Side-chain substitutions in a minibinder against a cellulose binding domain-containing protein

The target is a cellulose binding domain-containing protein from Micromonosporaceae.

Target sequence: MALPASAAAAGCSVNYAVSSQWQGGFGANVTITNLGDPLTSWTLTWSFGAGQTVTQAWNTTLTQSGAAVTARNVSYNGNIPTNGSTSFGFNGSWTSSNPVPTNFAVNG

Starting binder sequence: SSYIARALARFSAAAQRIFFGHQAGNRRNAARKLRRAGIDVDPDDVTFEDLLEVYGEDTVREMVKNDLDQNPDLFKKGVSEEEFLRMKRDFFDQ

All structures here are computed rather than measured, so every effect on binding is a prediction.

The first step is Thr59Asn, and predicted affinity for the target is essentially unchanged. In binder helix 4, asparagine rests against target Tyr76 as threonine does, while a hydrogen bond from binder Glu62 to target Ser75 disappears. Either small polar residue appears to serve, and the starting design remains the reference, the best design so far.

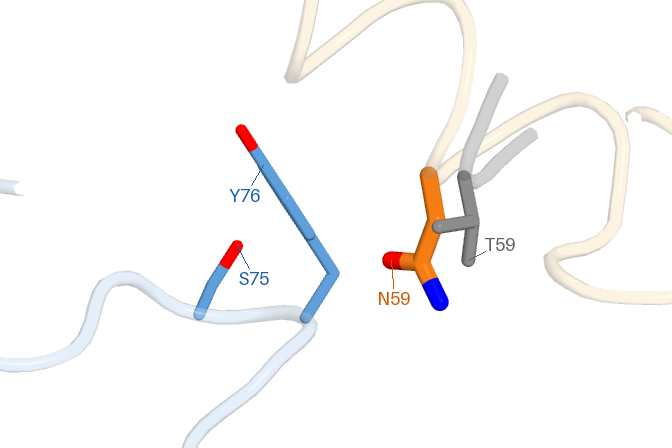
Thr59Asn beside target Ser75 and Tyr76, with the old side chain gray, the new one orange and target residues blue. In every panel, a dashed line is a polar contact in that particular model; some don't hold up in repeat predictions, and the text doesn't count them.

Carrying Gln70Asn, the binder is predicted to bind less well than the reference. Gln70, in helix 4, grazes target Ala57, Thr60 and Thr61. The shorter amide no longer reaches Thr61, and binder Arg32 loses its packing against target Ser85, so the extra length of glutamine may help seat the binder.

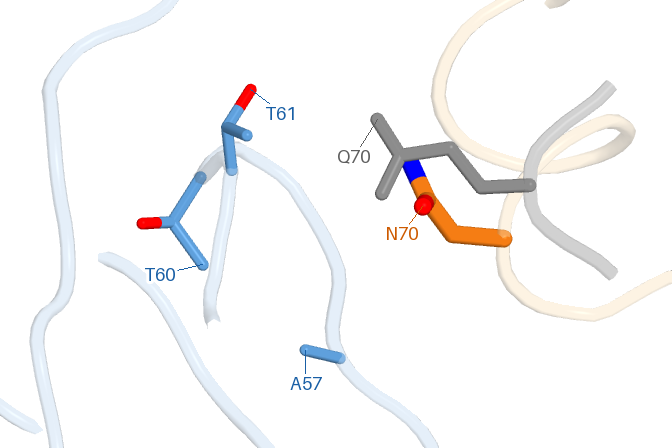
Gln70Asn with target Ala57, Thr60 and Thr61.

Following Arg28Gln, the complex shows about the same modelled binding. Arg28, in binder helix 2, donates a hydrogen bond to target Asn29, whereas glutamine finds no lasting partner. That bond seems dispensable, but with nothing gained the arginine stays.

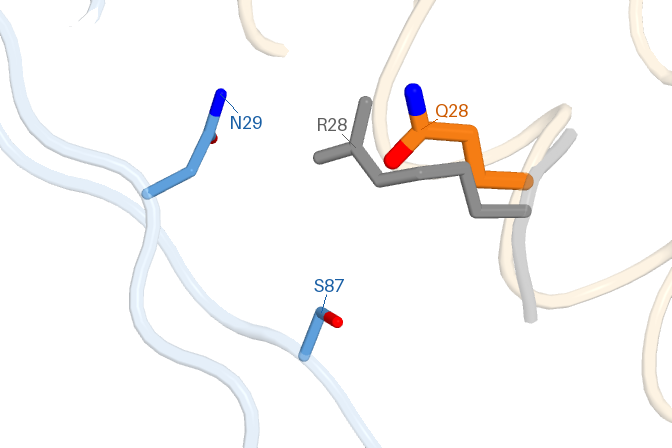
Arg28Gln with target Asn29 and Ser87.

Predicted affinity after Glu62Ile is greatly reduced. The helix 4 glutamate hydrogen-bonds to target Ser75, and with isoleucine the binder cannot be placed reliably. Since the same bond vanishes harmlessly in the first step, a branched, nonpolar side chain may itself be a poor fit here.

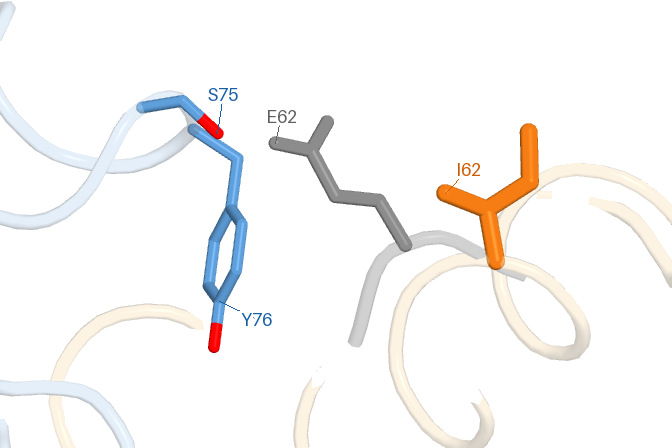
Glu62Ile, laid onto the reference pose, with target Ser75 and Tyr76.

With Arg36Met, the binder is expected to bind about as well as the reference. Arg36, in helix 2, lies against target Pro81 and hydrogen-bonds to the backbone of Thr82. Methionine only brushes the stretch from Pro81 to Gly84, though its long nonpolar chain may partly compensate. It is not adopted.

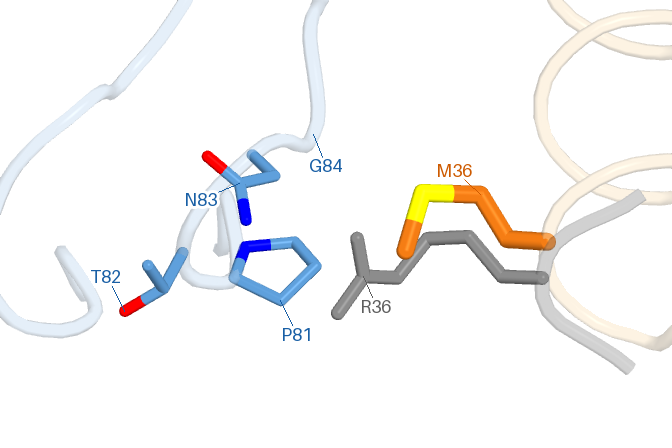
Arg36Met with target Pro81, Thr82, Asn83 and Gly84.

Following Met63Ala, computed binding is severely impaired. Met63 extends from binder helix 4 onto the ring of target Tyr76, and the alanine variant has no dependable binding mode. A lone methyl group probably cannot cover the aromatic surface.

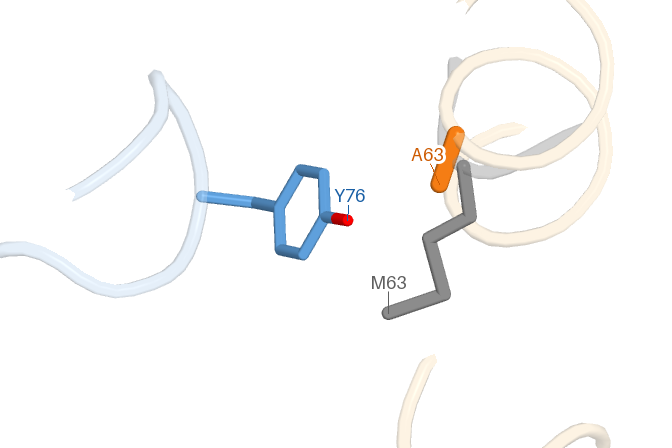
Met63Ala, laid onto the reference pose, with target Tyr76.

Affinity after Met63Ile is also predicted to fall sharply, and the binder's placement is again uncertain. Isoleucine is hydrophobic and close to methionine in size, but it branches near the backbone. The contact with target Tyr76 therefore seems to depend on reach and shape as well.

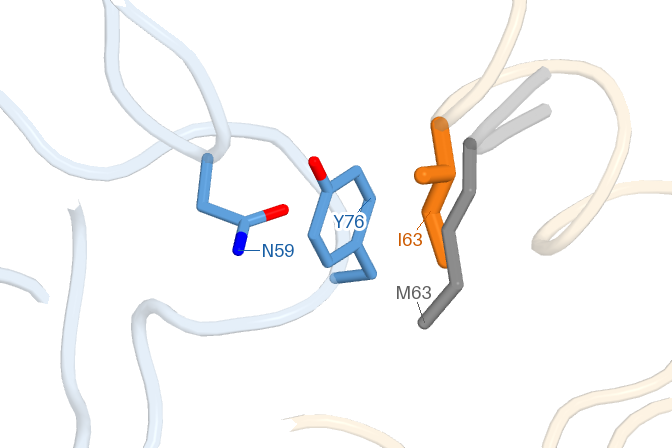
Met63Ile with target Asn59 and Tyr76.

Carrying Asn66Tyr, the binder is impaired in predicted binding. Asn66, in helix 4, makes only glancing contact with target Val74 and Tyr76, and the tyrosine variant yields no trustworthy pose. There may be too little room for a ring.

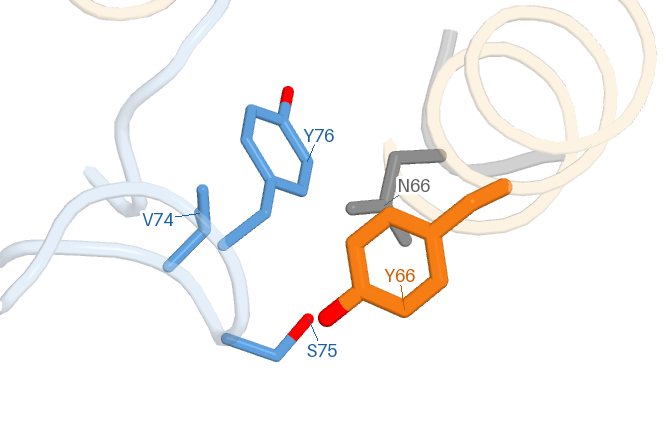
Asn66Tyr, laid onto the reference pose, with target Val74, Ser75 and Tyr76.

Following Thr59Met, the complex shows much weaker modelled binding. Threonine sits against target Tyr76, whereas methionine leaves the arrangement of the two proteins in doubt. Given that asparagine is tolerated, this position appears to prefer a short polar side chain.

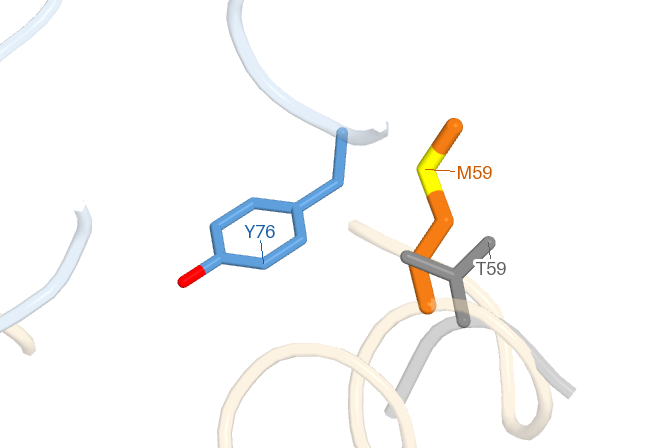
Thr59Met with target Tyr76.

Predicted affinity after Arg32Gln is about the same. From binder helix 2, Arg32 contacts target Ser85 and hydrogen-bonds to Ser87, while glutamine retains only a faint touch on Ser85. These exposed contacts seem to add little, and the reference stands.

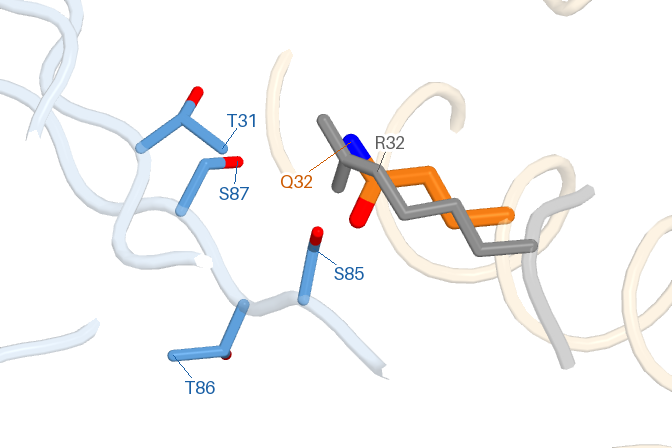
Arg32Gln with target Thr31, Ser85, Thr86 and Ser87.

With Asn71Arg, the binder is expected to bind far less well. Asn71 lies in a binder loop that skims target Gln56 and Ala57, and with arginine no reliable pose emerges. Such light contacts do not explain so large a loss, although a long, charged side chain could crowd the site.

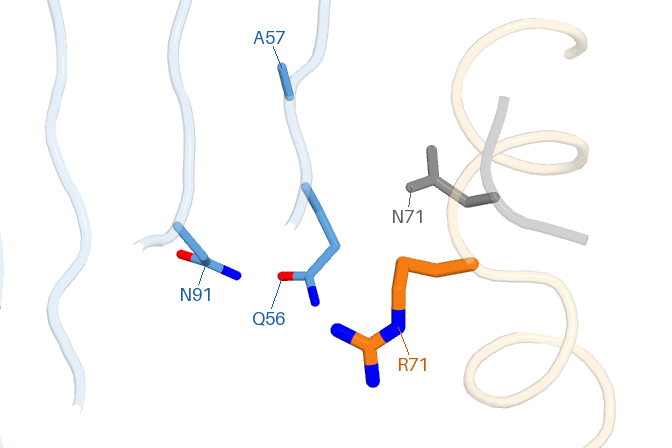
Asn71Arg with target Gln56, Ala57 and Asn91.

Following Met63Phe, computed binding is greatly impaired. A phenyl ring could in principle stack with target Tyr76, yet the variant cannot be positioned with confidence. With smaller, branched and aromatic replacements all disfavored, the slender, flexible methionine seems particularly suited to this site.

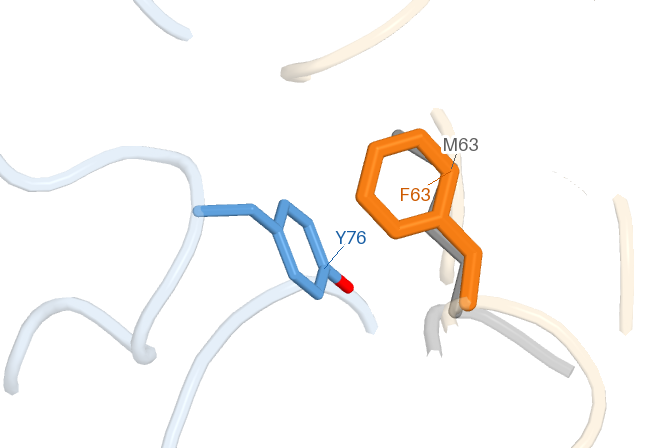
Met63Phe, laid onto the reference pose, with target Tyr76.

Predicted affinity after His22Met is improved. Both residues reach from binder helix 2 to target Trp58, so the partner is unchanged. A flexible, nonpolar thioether plausibly fits the indole ring better than a polar imidazole and costs less to remove from water. This variant becomes the reference.

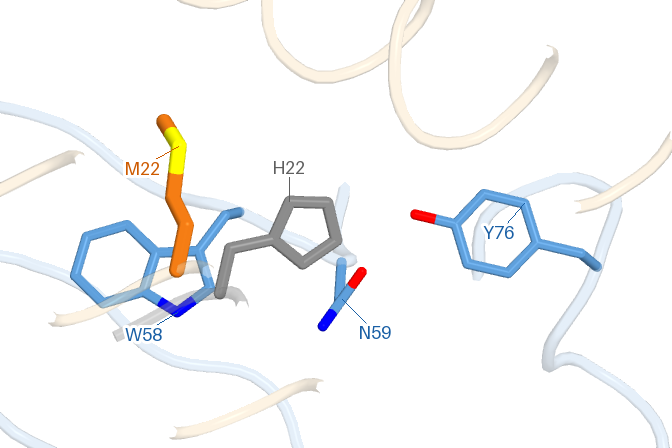
His22Met with target Trp58, Asn59 and Tyr76.

Carrying Arg17Lys, the binder is predicted to bind less well than the new reference. Lysine keeps both the positive charge and the contact from helix 2 to target Trp22. The contacts do not distinguish the two, but arginine's flat guanidinium group may lie better against an indole ring.

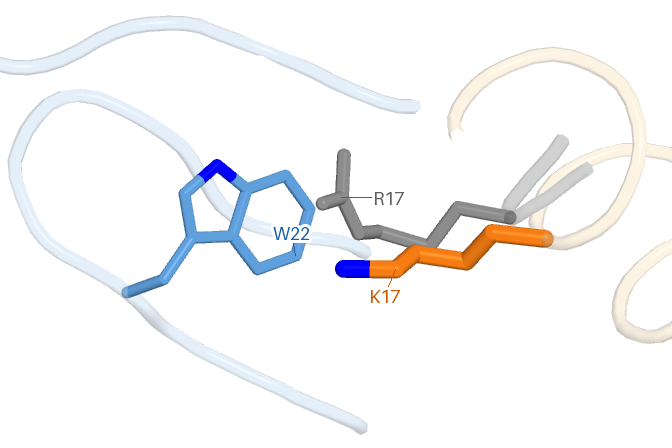
Arg17Lys with target Trp22.

Following Arg36Lys, the complex shows weaker modelled binding. In the present reference, binder Arg36 hydrogen-bonds to the backbone of target Asn83. Lysine merely grazes that residue, and binder Asn29 also loses a hydrogen bond to target Ser87. Positive charge alone appears insufficient.

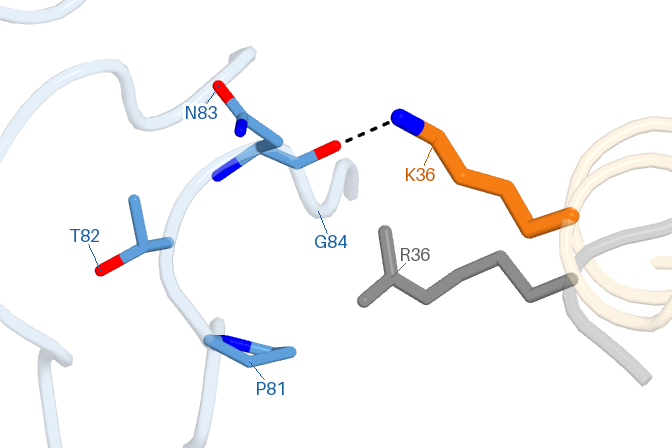
Arg36Lys with target Pro81, Thr82, Asn83 and Gly84.

Affinity after Arg36Ala is likewise predicted to be reduced. Alanine gives up the bond to target Asn83 and makes no persistent contact in its place. Arginine's backbone bonding probably helps, although the tolerance of methionine, seen only in the starting design, suggests that a long nonpolar chain can sometimes stand in.

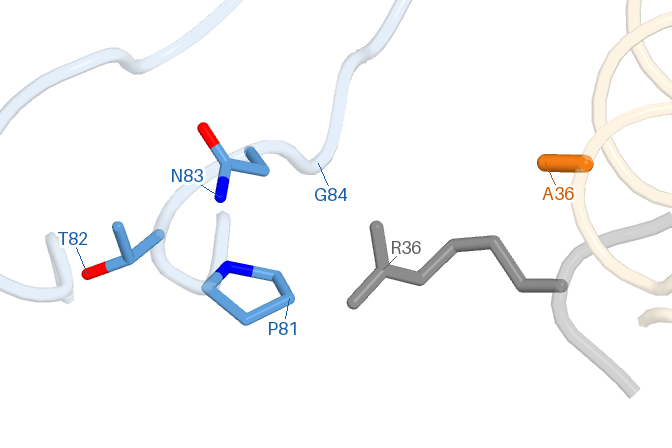
Arg36Ala with target Pro81, Thr82, Asn83 and Gly84.

With Thr59Asn, now made alongside Met22, the binder is improved in predicted binding. As in the first step, asparagine keeps the contact with target Tyr76, and binder Glu62 loses its bond to target Ser75. The contacts do not explain the different outcome, which may reflect a subtle influence of Met22. The substitution is carried forward.

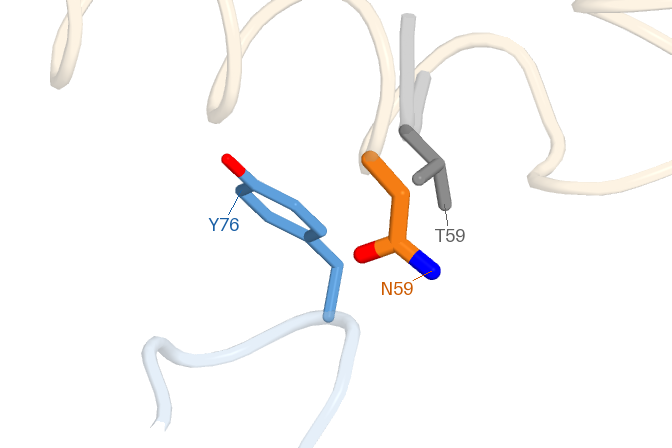
Thr59Asn with target Tyr76.

Following Ile18Val, the complex shows greatly improved computed binding. Valine, in binder helix 2, lies against target Gln56 and Trp58 just as isoleucine does. One plausible reading is that removing a single carbon lets the helix settle closer while preserving the hydrophobic contact. This substitution is also retained.

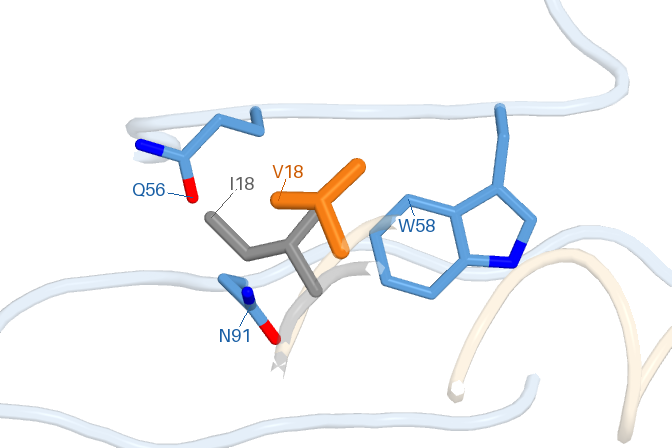
Ile18Val with target Gln56, Trp58 and Asn91.

The best design overall thus combines Ile18Val, His22Met and Thr59Asn. It is predicted to bind far better than the starting design, and its interface is modelled with confidence.

Final binder sequence: SSYIARALARFSAAAQRVFFGMQAGNRRNAARKLRRAGIDVDPDDVTFEDLLEVYGEDNVREMVKNDLDQNPDLFKKGVSEEEFLRMKRDFFDQ

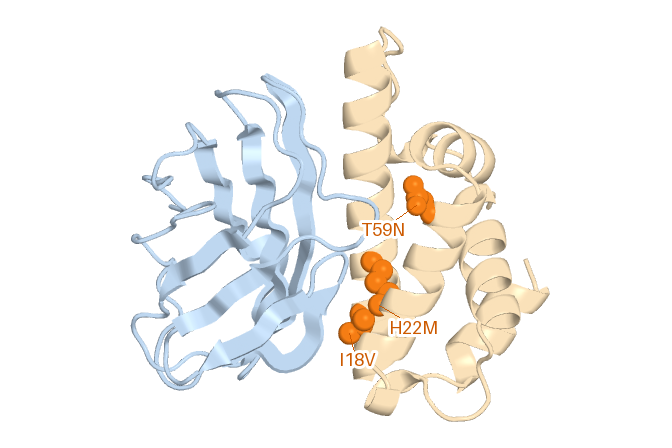
The whole final complex, with the target pale blue, the binder pale orange and the side chains that differ from the start as orange spheres.

The predictions favor a binder that covers three aromatic residues of the target with closely fitted side chains. Target Trp58 is best served by a compact valine at binder position 18 and a methionine at 22, with the backbone of binder Gly21 adding a hydrogen bond. Target Tyr76 calls for methionine at 63 and a short polar residue at 59, preferably asparagine when Met22 is present. Against target Trp22, arginine at 17 is preferred to lysine.

Polar contacts surround these sites in the final model. Binder Arg36 bonds to the backbone of target Thr82 and Asn83, and binder Gln70 and Asn71 to the backbone of target Thr60 and Ala57, respectively. Binder Asn26 and Asn29 bond to target Asn59 and Ser87, and binder Leu74 rests on target Gln56, although these three positions are untested. Binder positions 28 and 32 appear more forgiving, each accepting glutamine.

The predictions argue against alanine, isoleucine or phenylalanine at binder position 63, isoleucine at 62, lysine or alanine at 36, and a shorter amide at 70. They also disfavor the larger residues tried at 59, 66 and 71. On this surface, the modelled gains come from refining the fit of existing contacts with little or no added bulk.